The target was an extradiol ring-cleavage dioxygenase class III enzyme subunit B domain-containing protein.

Target sequence: MSNATMPCLFVGHGSPMNLVLENRFTEALETLCKELPTPKAILVISAHWYTNQTAVSISSGIAYETLYDFYGFPPSLYEINYQSPSNNTLSKRIATLLDVPLVERGLDHGAWMPLHFLFPKASIPVIQLSLNKNLPLPLHVKIGEQLQVLRDEGIMIIGSGNITHNLGMVDFYNMNAPAVAWAHNVDDFVQRAFTCNDVESLVRIEERCPDFKTAHPSIDHYLPLLYIAGARREEDTVKILTPFFQNASLSMRGFMLS

Starting minibinder sequence: DEKEYFLRMLMNFLYEMINDPEFDKKNQEQFAEKVREFAKNYPDMAEELYERLKDMKDRIGDEDEEAREFLEELMEIVEEEQ

In silico complex, binder last:
């Protein structure tokens, strides 16, 4: 029996405070949960696993550990335990596909926070692939191209980051503060390039988008998008997700390819 | 409590920023001004802010000297605004 081709997503995950809020972002993810097909497994490329070498997560247990890679939140956030079952056979397949090592590691909040809303039962295996900080941008797209075949095998691929991410310029007083001009400029650039499948502009964004360096002092939150761009097929339809900002400078915009 | 919410948001963004591998001086200065403004606007939260900064500094230990120095700077800013 052939599997239906799974969609792939880029999700702007924002602050872990979203876990204890009811806002337009969390409501949109809960609505999307009802529309998504049920995959056999999920592969997450999270901004928060940023390494010197591409690696695939593996777990020695029956489930992945929930990593609380954040600080200062209410105790209730530390009580959320996203018990994603391990699937080490799939981890090994992905590592072989990409010719990269396996690493024992739990799920960081970039992975389990959006999954808390999208797949709240935590019954689907979740595997992470790290971002290699030493790769030029085109090679991130090429890895995404290698992953494309997984969509035919019942695997949903999710890139988790933010299209703009400058923590020095957030408005922590007002989550709904109007976005700053440079954030709008970068968000508009990325939306147009991604929607039109303009991969050249996505990988040359530092040259072509003047505000990009302001939007990404570190590039880690941008990179997951490139994996989704690589996993795209010609027949995919692009759906825009959560097209708004939080804290003035964090674009929460996502994309679904299906 | 609104003030507690603001403080938690501030501390969360700070934690993410100091753990960013490309953390730079311009971002530090911009964030330091936000801490100064918080301490001015919410002087009744200043002791709590100071203690959370100290706790964060103690958790990162001695291995990340740049983050440690930045947290000490923020603690000084909070004291100056009192």
């Amino acid at each position: 029996m052939s599997n239906a081709t799974m969609p792939c997503l880029f999700v702007g995950h924002g602050s872990p405070m979203n876990l204890v809020l009811e806002n337009r972002f969390t409501e949109a993810l809960e609505t999307l949960c009802k529309e998504l097909p049920t995959p056999k497994a999920i592969l997450v490329i999270s901004a928060h696993w940023y390494t010197n070498q591409t690696a695939v997560s593996i777990s020695s247990g029956i489930a992945y550990e929930t990593l609380y890679d954040f600080y200062g939140f209410p105790p209730s956030l530390y009580e959320i335990n996203y018990q994603s079952p391990s699937n080490n056979t799939l981890s090994k397949r992905i590592a072989t596909l990409l010719d990269v090592p396996l690493v024992e590691r739990g799920l960081d909040h970039g992975a389990w926070m959006p999954l808390h809303f999208l797949f709240p039962k935590a019954s689907i295996p979740v595997i992470q692939l790290s971002l290699n900080k030493n790769l030029p941008l085109p090679l991130h797209v090429k890895i995404g191209e290698q992953l494309q075949v997984l969509r035919d095998e019942g695997i949903m691929i999710i890139g988790s980051g933010n299209i703009t991410h400058n923590l020095g310029m957030v408005d922590f007083y007002n989550m709904n503060a109007p976005a700053v001009a440079w954030a709008h400029n970068v968000d508009d650039f990325v939306q147009r390039a991604f929607t039109c499948n303009d991969v050249e502009s996505l990988v040359r964004i530092e040259e072509r988008c003047p505000d990009f360096k302001t939007a990404h002092p570190s590039i880690d939150h941008y990179l997951p998008l490139l994996y989704i761009a690589g996993a795209r097929r010609e027949e995919d339809t692009v759906k825009i997700l959560t097209p708004f900002f939080q804290n003035a400078s964090l674009s929460m915009r996502g994309f679904m390819l299906s | 409590d609104e003030k507690e919410y603001f403080l938690r948001m501030l501390m969360n963004f700070l934690y993410e920023m100091i753990n960013d591998p490309e953390f730079d001086k311009k971002n530090q200065e911009q964030f330091a001004e936000k801490v100064r403004e918080f301490a001015k606007n919410y002087p009744d939260m200043a002791e709590e802010l100071y203690e959370r900064l100290k706790d964060m500094k103690d958790r990162i230990g001695d291995e990340d000297e740049e983050a440690r120095e930045f947290l000490e700077e923020l603690m000084e800013i909070v004291e100056e605004e009192q």

All structures here were modeled, and every effect on binding is a computed estimate that has not been tested by experiment.

Introduced into the starting binder, F6L/P21F was predicted to be a neutral change for binding. In the binder's first helix, F6 had touched target F172 and Y173, whereas the smaller leucine reached only Y173. In the following loop, phenylalanine lay against target Y50 as proline had. Binder E22 gained hydrogen bonds to target H165 and the L167 backbone, while binder E16 and D20 lost theirs to target H221 and S218, respectively. These shifts may have offset one another, and the starting design remained the baseline.

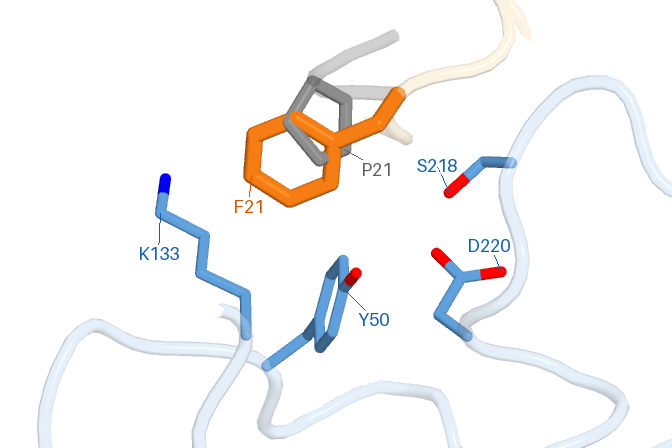
Binder P21F is shown with the old side chain in gray, the new one in orange, and target Y50, K133, S218 and D220 in blue. The close-ups each come from a single predicted structure, whose polar contacts are dashed; the text goes by what most predictions agree on, which may be fewer bonds.

The modeled interface after N12M was plausibly less stable. Asparagine, in the first helix, had nestled against target P16 and F73, but methionine met target S15 instead. Binder R8, F13 and E16 also lost contact with target F73, S15 and H48, respectively. The longer, nonpolar side chain may have disturbed the seating of the helix, and it was not kept.

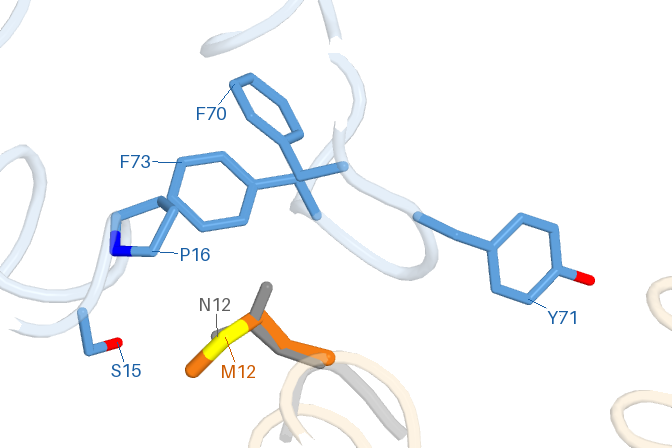
Binder N12M is shown with target S15, P16, F70, Y71 and F73.

Predicted binding strength for the F6L/E16D variant seemed lower than for the baseline. This time leucine preserved the contacts with target F172 and Y173. Binder E16, in the first helix, had touched target H48 and L167 and hydrogen-bonded to H165 and H221, but aspartate retained only the L167 contact. Being one methylene shorter, it probably could not bring its carboxylate to the histidines, although E16D was not tested alone.

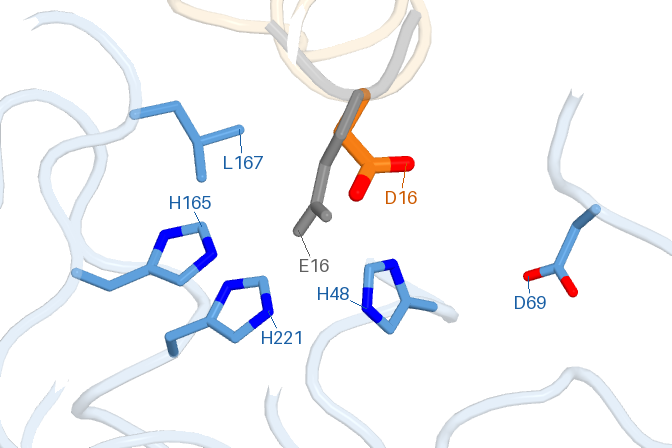
Binder E16D is shown with target H48, H165, L167 and H221.

The pair R8K/E16S was a large predicted setback for binding. Binder R8 had hydrogen-bonded to the backbone of target G72 and F73, and binder E16 had engaged the histidines. The variant could not be placed reliably on the target, so its contacts were unknown. Lysine lacks arginine's broad hydrogen-bonding group, and serine has neither the reach nor the charge of glutamate, so either replacement could have contributed.

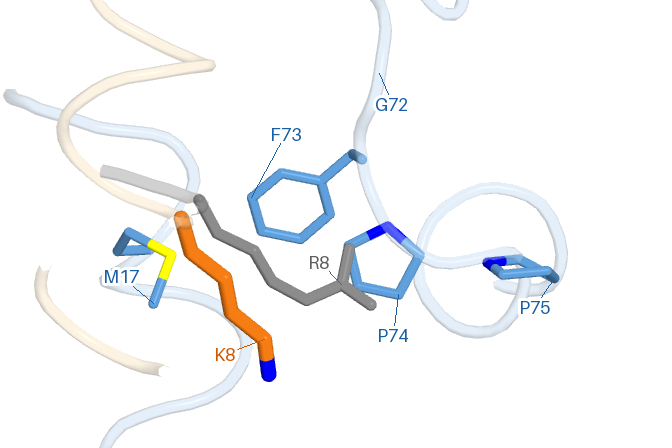
Binder R8K is shown with target M17, G72, F73 and P74.

After N12Y/Y15I, the computed interface was plausibly less stable. Tyrosine at binder position 12 kept target F73 but exchanged P16 for M17 and P74. One helical turn along, isoleucine kept target Y71 but exchanged F70 for G72 and F73. Binder R8 lost its hydrogen bonds to the target backbone, suggesting that the new packing came at the expense of polar contacts. The baseline stayed unchanged.

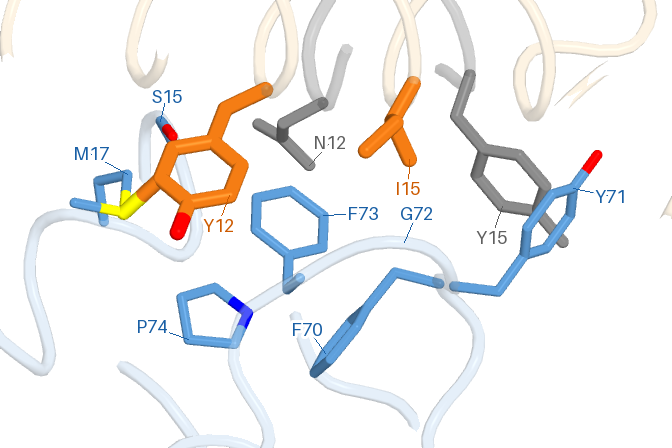
Binder N12Y/Y15I is shown with target M17, F70, Y71, G72, F73 and P74.

Computed binding strength for the M9F variant seemed higher than for the baseline. Methionine in the first helix had touched target M17 and F172, and phenylalanine kept both while extending to target L21 and M175. Its broad, rigid ring probably covered this hydrophobic patch more fully. M9F was carried forward into a new baseline.

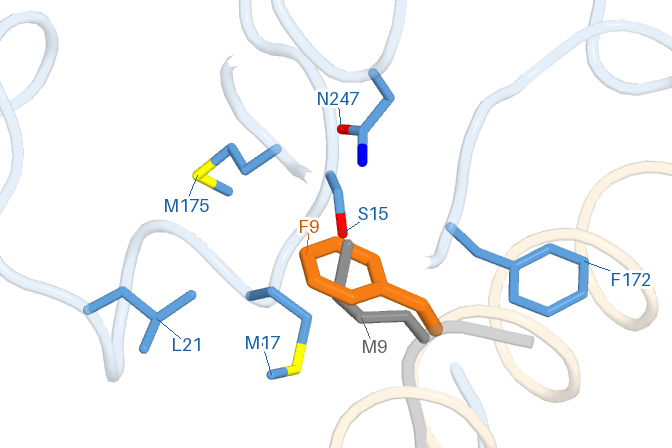
Binder M9F is shown with target M17, L21, F172 and M175.

Introduced into this baseline, E37W was a large setback for predicted binding. Glutamate in the binder's second helix had only grazed target Y173, whereas tryptophan rested against it. The contacts did not explain the loss, and the replacement was dropped.

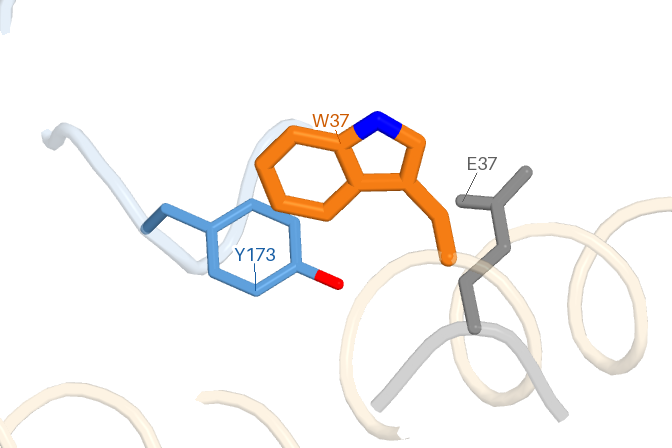
Binder E37W is shown with target Y173.

The modeled interface after L10H was plausibly far less stable. Leucine in the first helix had lain against target F172, and with histidine no dependable bound arrangement emerged. A polar ring may have been costly to bury beside that hydrophobic surface, or may have upset the binder's own packing. Leucine was retained.

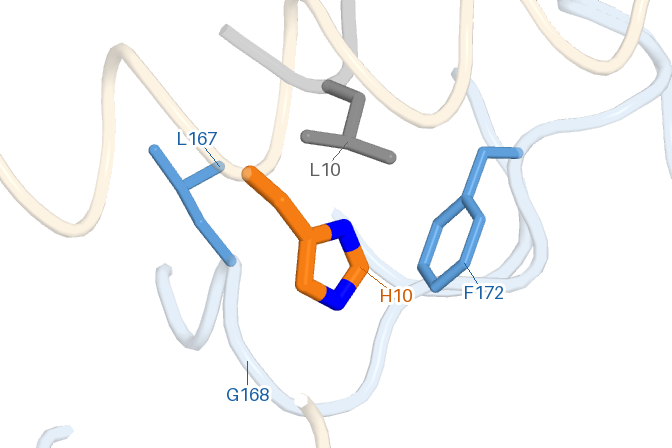
Binder L10H is shown with target L167, G168 and F172.

For the F9L/L10A variant, expected binding strength seemed lower than for the baseline. Leucine at binder position 9 still met target M17 and F172 but no longer reached L21 or M175, while alanine stayed in touch with target F172. Binder F13 also lost contact with target N247, and binder K34 lost its hydrogen bond to the target V170 backbone. Shrinking both neighbors probably left the patch underfilled, and neither replacement was kept.

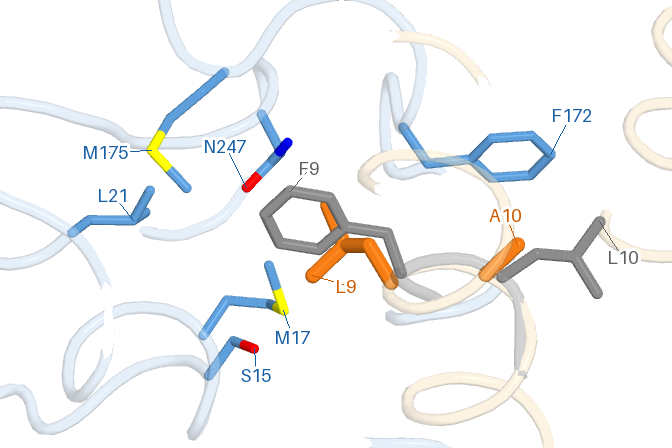
Binder F9L/L10A is shown with target M17, L21, F172, M175 and N247.

The pair D20E/K34Q was a predicted improvement for binding. In the binder's loop, D20 had hydrogen-bonded to target S218; the longer glutamate instead leaned on target L167, still near the like charge of target D220. In the second helix, glutamine gave up lysine's packing against target G168 and M169, kept the F172 contact and the V170 backbone hydrogen bond, and added a bond to the G168 backbone. An amide can both donate and accept hydrogen bonds, which may suit this stretch of exposed backbone.

Nearby, binder P21 gained contact with target S218 and D220, and binder E22 now bonded to S218 through its backbone. Both replacements entered the baseline, with their separate contributions unresolved.

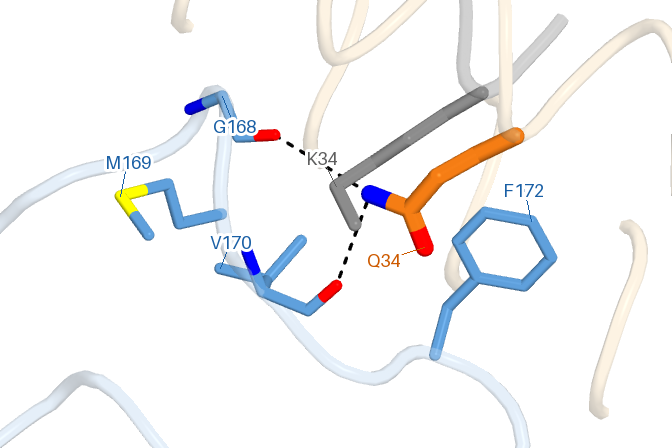
Binder K34Q is shown with target G168, M169, V170 and F172.

With P21G, the modeled interface was plausibly less stable. Proline had fitted against target Y50, S218 and D220, whereas glycine only brushed P217 and S218. Binder E20 and E22 found hydrogen bonds to target H48 and H165, respectively, but E20 left target L167 and E22 lost its backbone bond to target S218. Glycine probably cost the loop both contact surface and rigidity, and proline stayed.

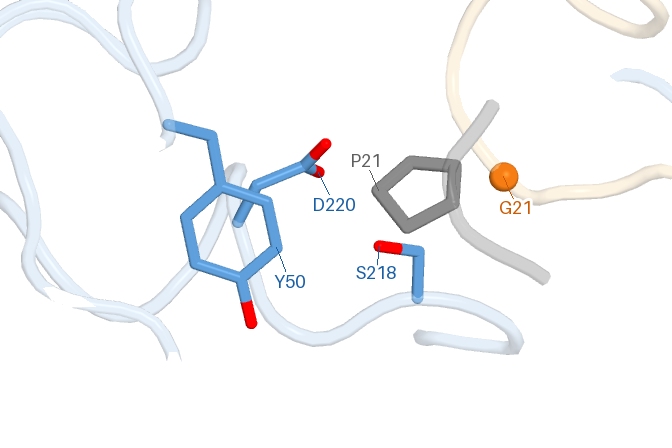
Binder P21G is shown with target Y50, S218 and D220.

Predicted binding strength for the R8H/F13Q variant seemed far lower than for the baseline. Binder R8 had touched target M17 and P74 and bonded to the G72 backbone. Binder F13, also in the first helix, had sat among target S15, L167, V170, F172, N247 and L250. The variant's position on the target was too uncertain to assign contacts. Putting a polar amide into that largely hydrophobic pocket was a likely cause, but its effect could not be separated from that of R8H.

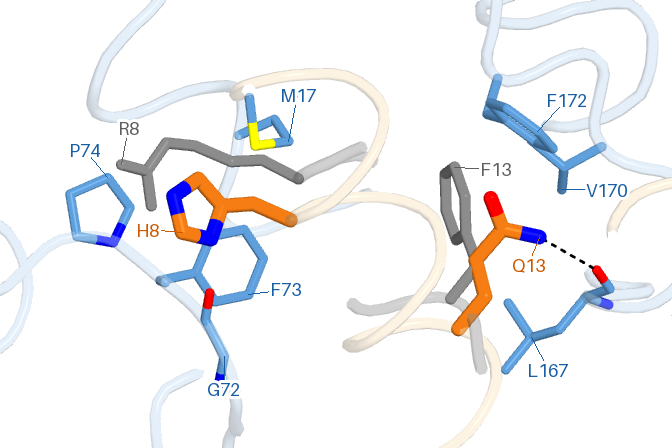
Binder R8H/F13Q is shown with target M17, G72, P74, L167, V170 and F172.

Introduced into the same baseline, R8Q/E22N was an improvement for computed binding. Glutamine kept only the contact with target M17, so arginine's bond to the target G72 backbone appeared dispensable. In the loop, asparagine preserved the bond from its own backbone to target S218 and added one to the backbone of target P217. Removing a negative charge in the vicinity of target D220 may also have helped. Elsewhere, binder F9 reached target N247, and binder N12 bonded to the target Y71 backbone. The replacements were carried forward together, and neither could be credited alone.

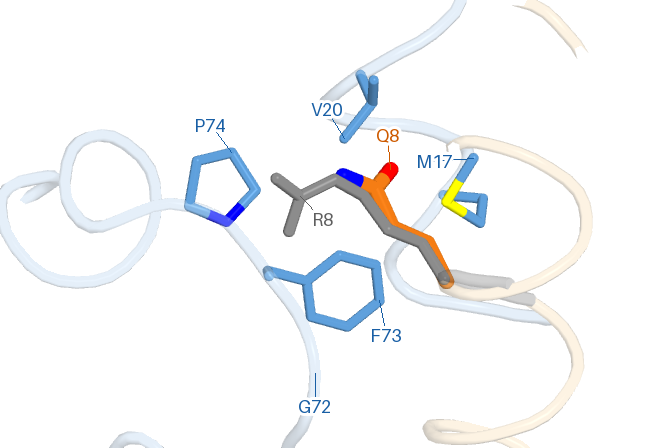
Binder R8Q is shown with target M17, V20, G72, F73 and P74.

The predicted interface after E37R/M56L was plausibly as stable as before. Arginine, like glutamate, scarcely reached target Y173. In the binder's third helix, leucine maintained methionine's contact with target Y71 and hydrogen-bonded to it through the binder backbone, while binder D55 lost its bond to that tyrosine. The backbone of binder F38 gained a bond to target Y173, and binder N12 lost one to target S15. The exchanges apparently balanced, and the baseline was retained.

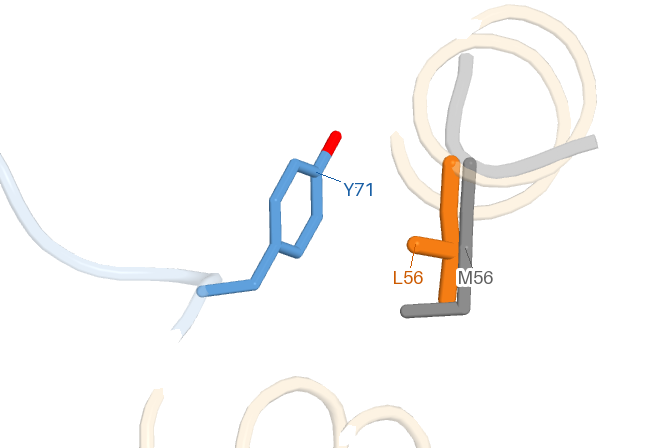
Binder M56L is shown with target Y71.

When P21G was tried on the baseline now carrying Q8 and N22, predicted binding strength seemed far lower. Proline's contacts with target Y50, S218 and D220 disappeared, and glycine made no consistent contact in their place. Hydrogen bonds were also lost from the binder N22 backbone to target S218, from binder E16 to target H221, and from binder N12 to target S15. This suggested that proline helped position residues well beyond itself, and it was again retained.

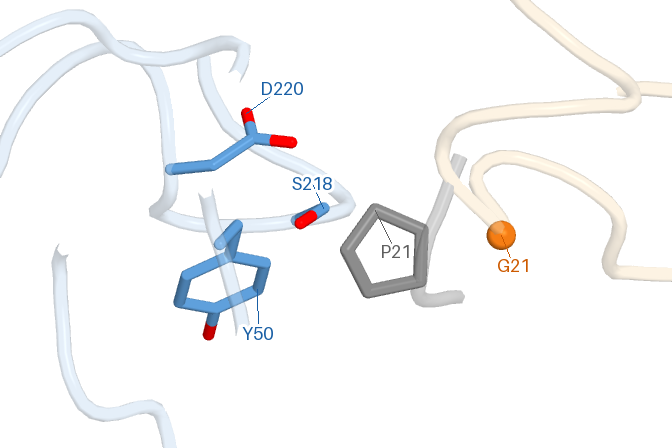
Binder P21G is shown alongside target Y50, S218 and D220.

Introduced near the start of the first helix, Y5M was a neutral change for predicted binding. Tyrosine had spanned target M17, V20 and L21, whereas methionine touched only L21, and binder N12 lost its bond to the target Y71 backbone. This edge of the interface seemed to tolerate a slimmer hydrophobic side chain, but the replacement was not adopted.

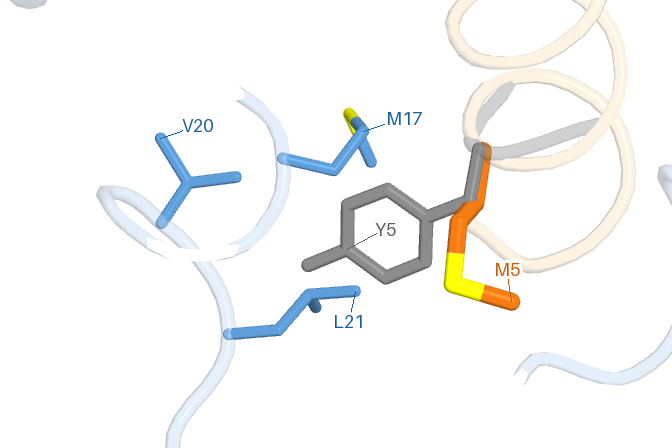
Binder Y5M is shown with target M17, V20 and L21.

The best design overall carried R8Q/M9F/D20E/E22N/K34Q. It was predicted to bind far better than the starting design, and its interface was modeled with confidence.

Final sequence: DEKEYFLQFLMNFLYEMINEPNFDKKNQEQFAEQVREFAKNYPDMAEELYERLKDMKDRIGDEDEEAREFLEELMEIVEEEQ

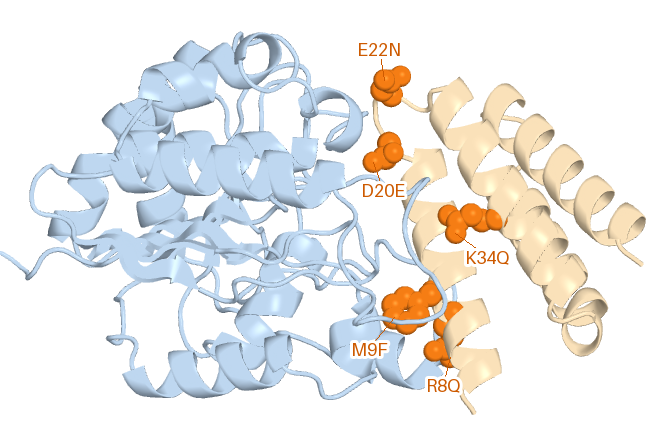
The final complex is shown with the target in pale blue, the binder in pale orange, and the R8Q/M9F/D20E/E22N/K34Q side chains as orange spheres.

Against this target, the predictions favored a first helix with large hydrophobic side chains at its center: binder F9 across target M17, L21, F172 and M175, binder L10 beside target F172, and binder F13 in the pocket lined by target L167, V170 and L250. Around these, they favored polar groups of suitable length, with a compact amide at binder position 12 and a glutamate at 16 long enough to reach target H165 and H221.

In the binder's loop, the predictions favored proline at 21, flanked by E20 and N22, and in the second helix a glutamine at 34 facing the backbone of target G168 and V170. The support for E20, N22 and Q34, as for Q8, came only from paired replacements. Binder positions 5, 6 and 56 appeared to tolerate the hydrophobic alternatives tried, and phenylalanine at 21 was tolerated alongside F6L.

The predictions argued against glycine at binder position 21, histidine at 10, bulkier side chains at 12 and tryptophan at 37. On the evidence of paired replacements, they also disfavored shortening E16, shrinking F9 and L10 together, and making position 13 polar.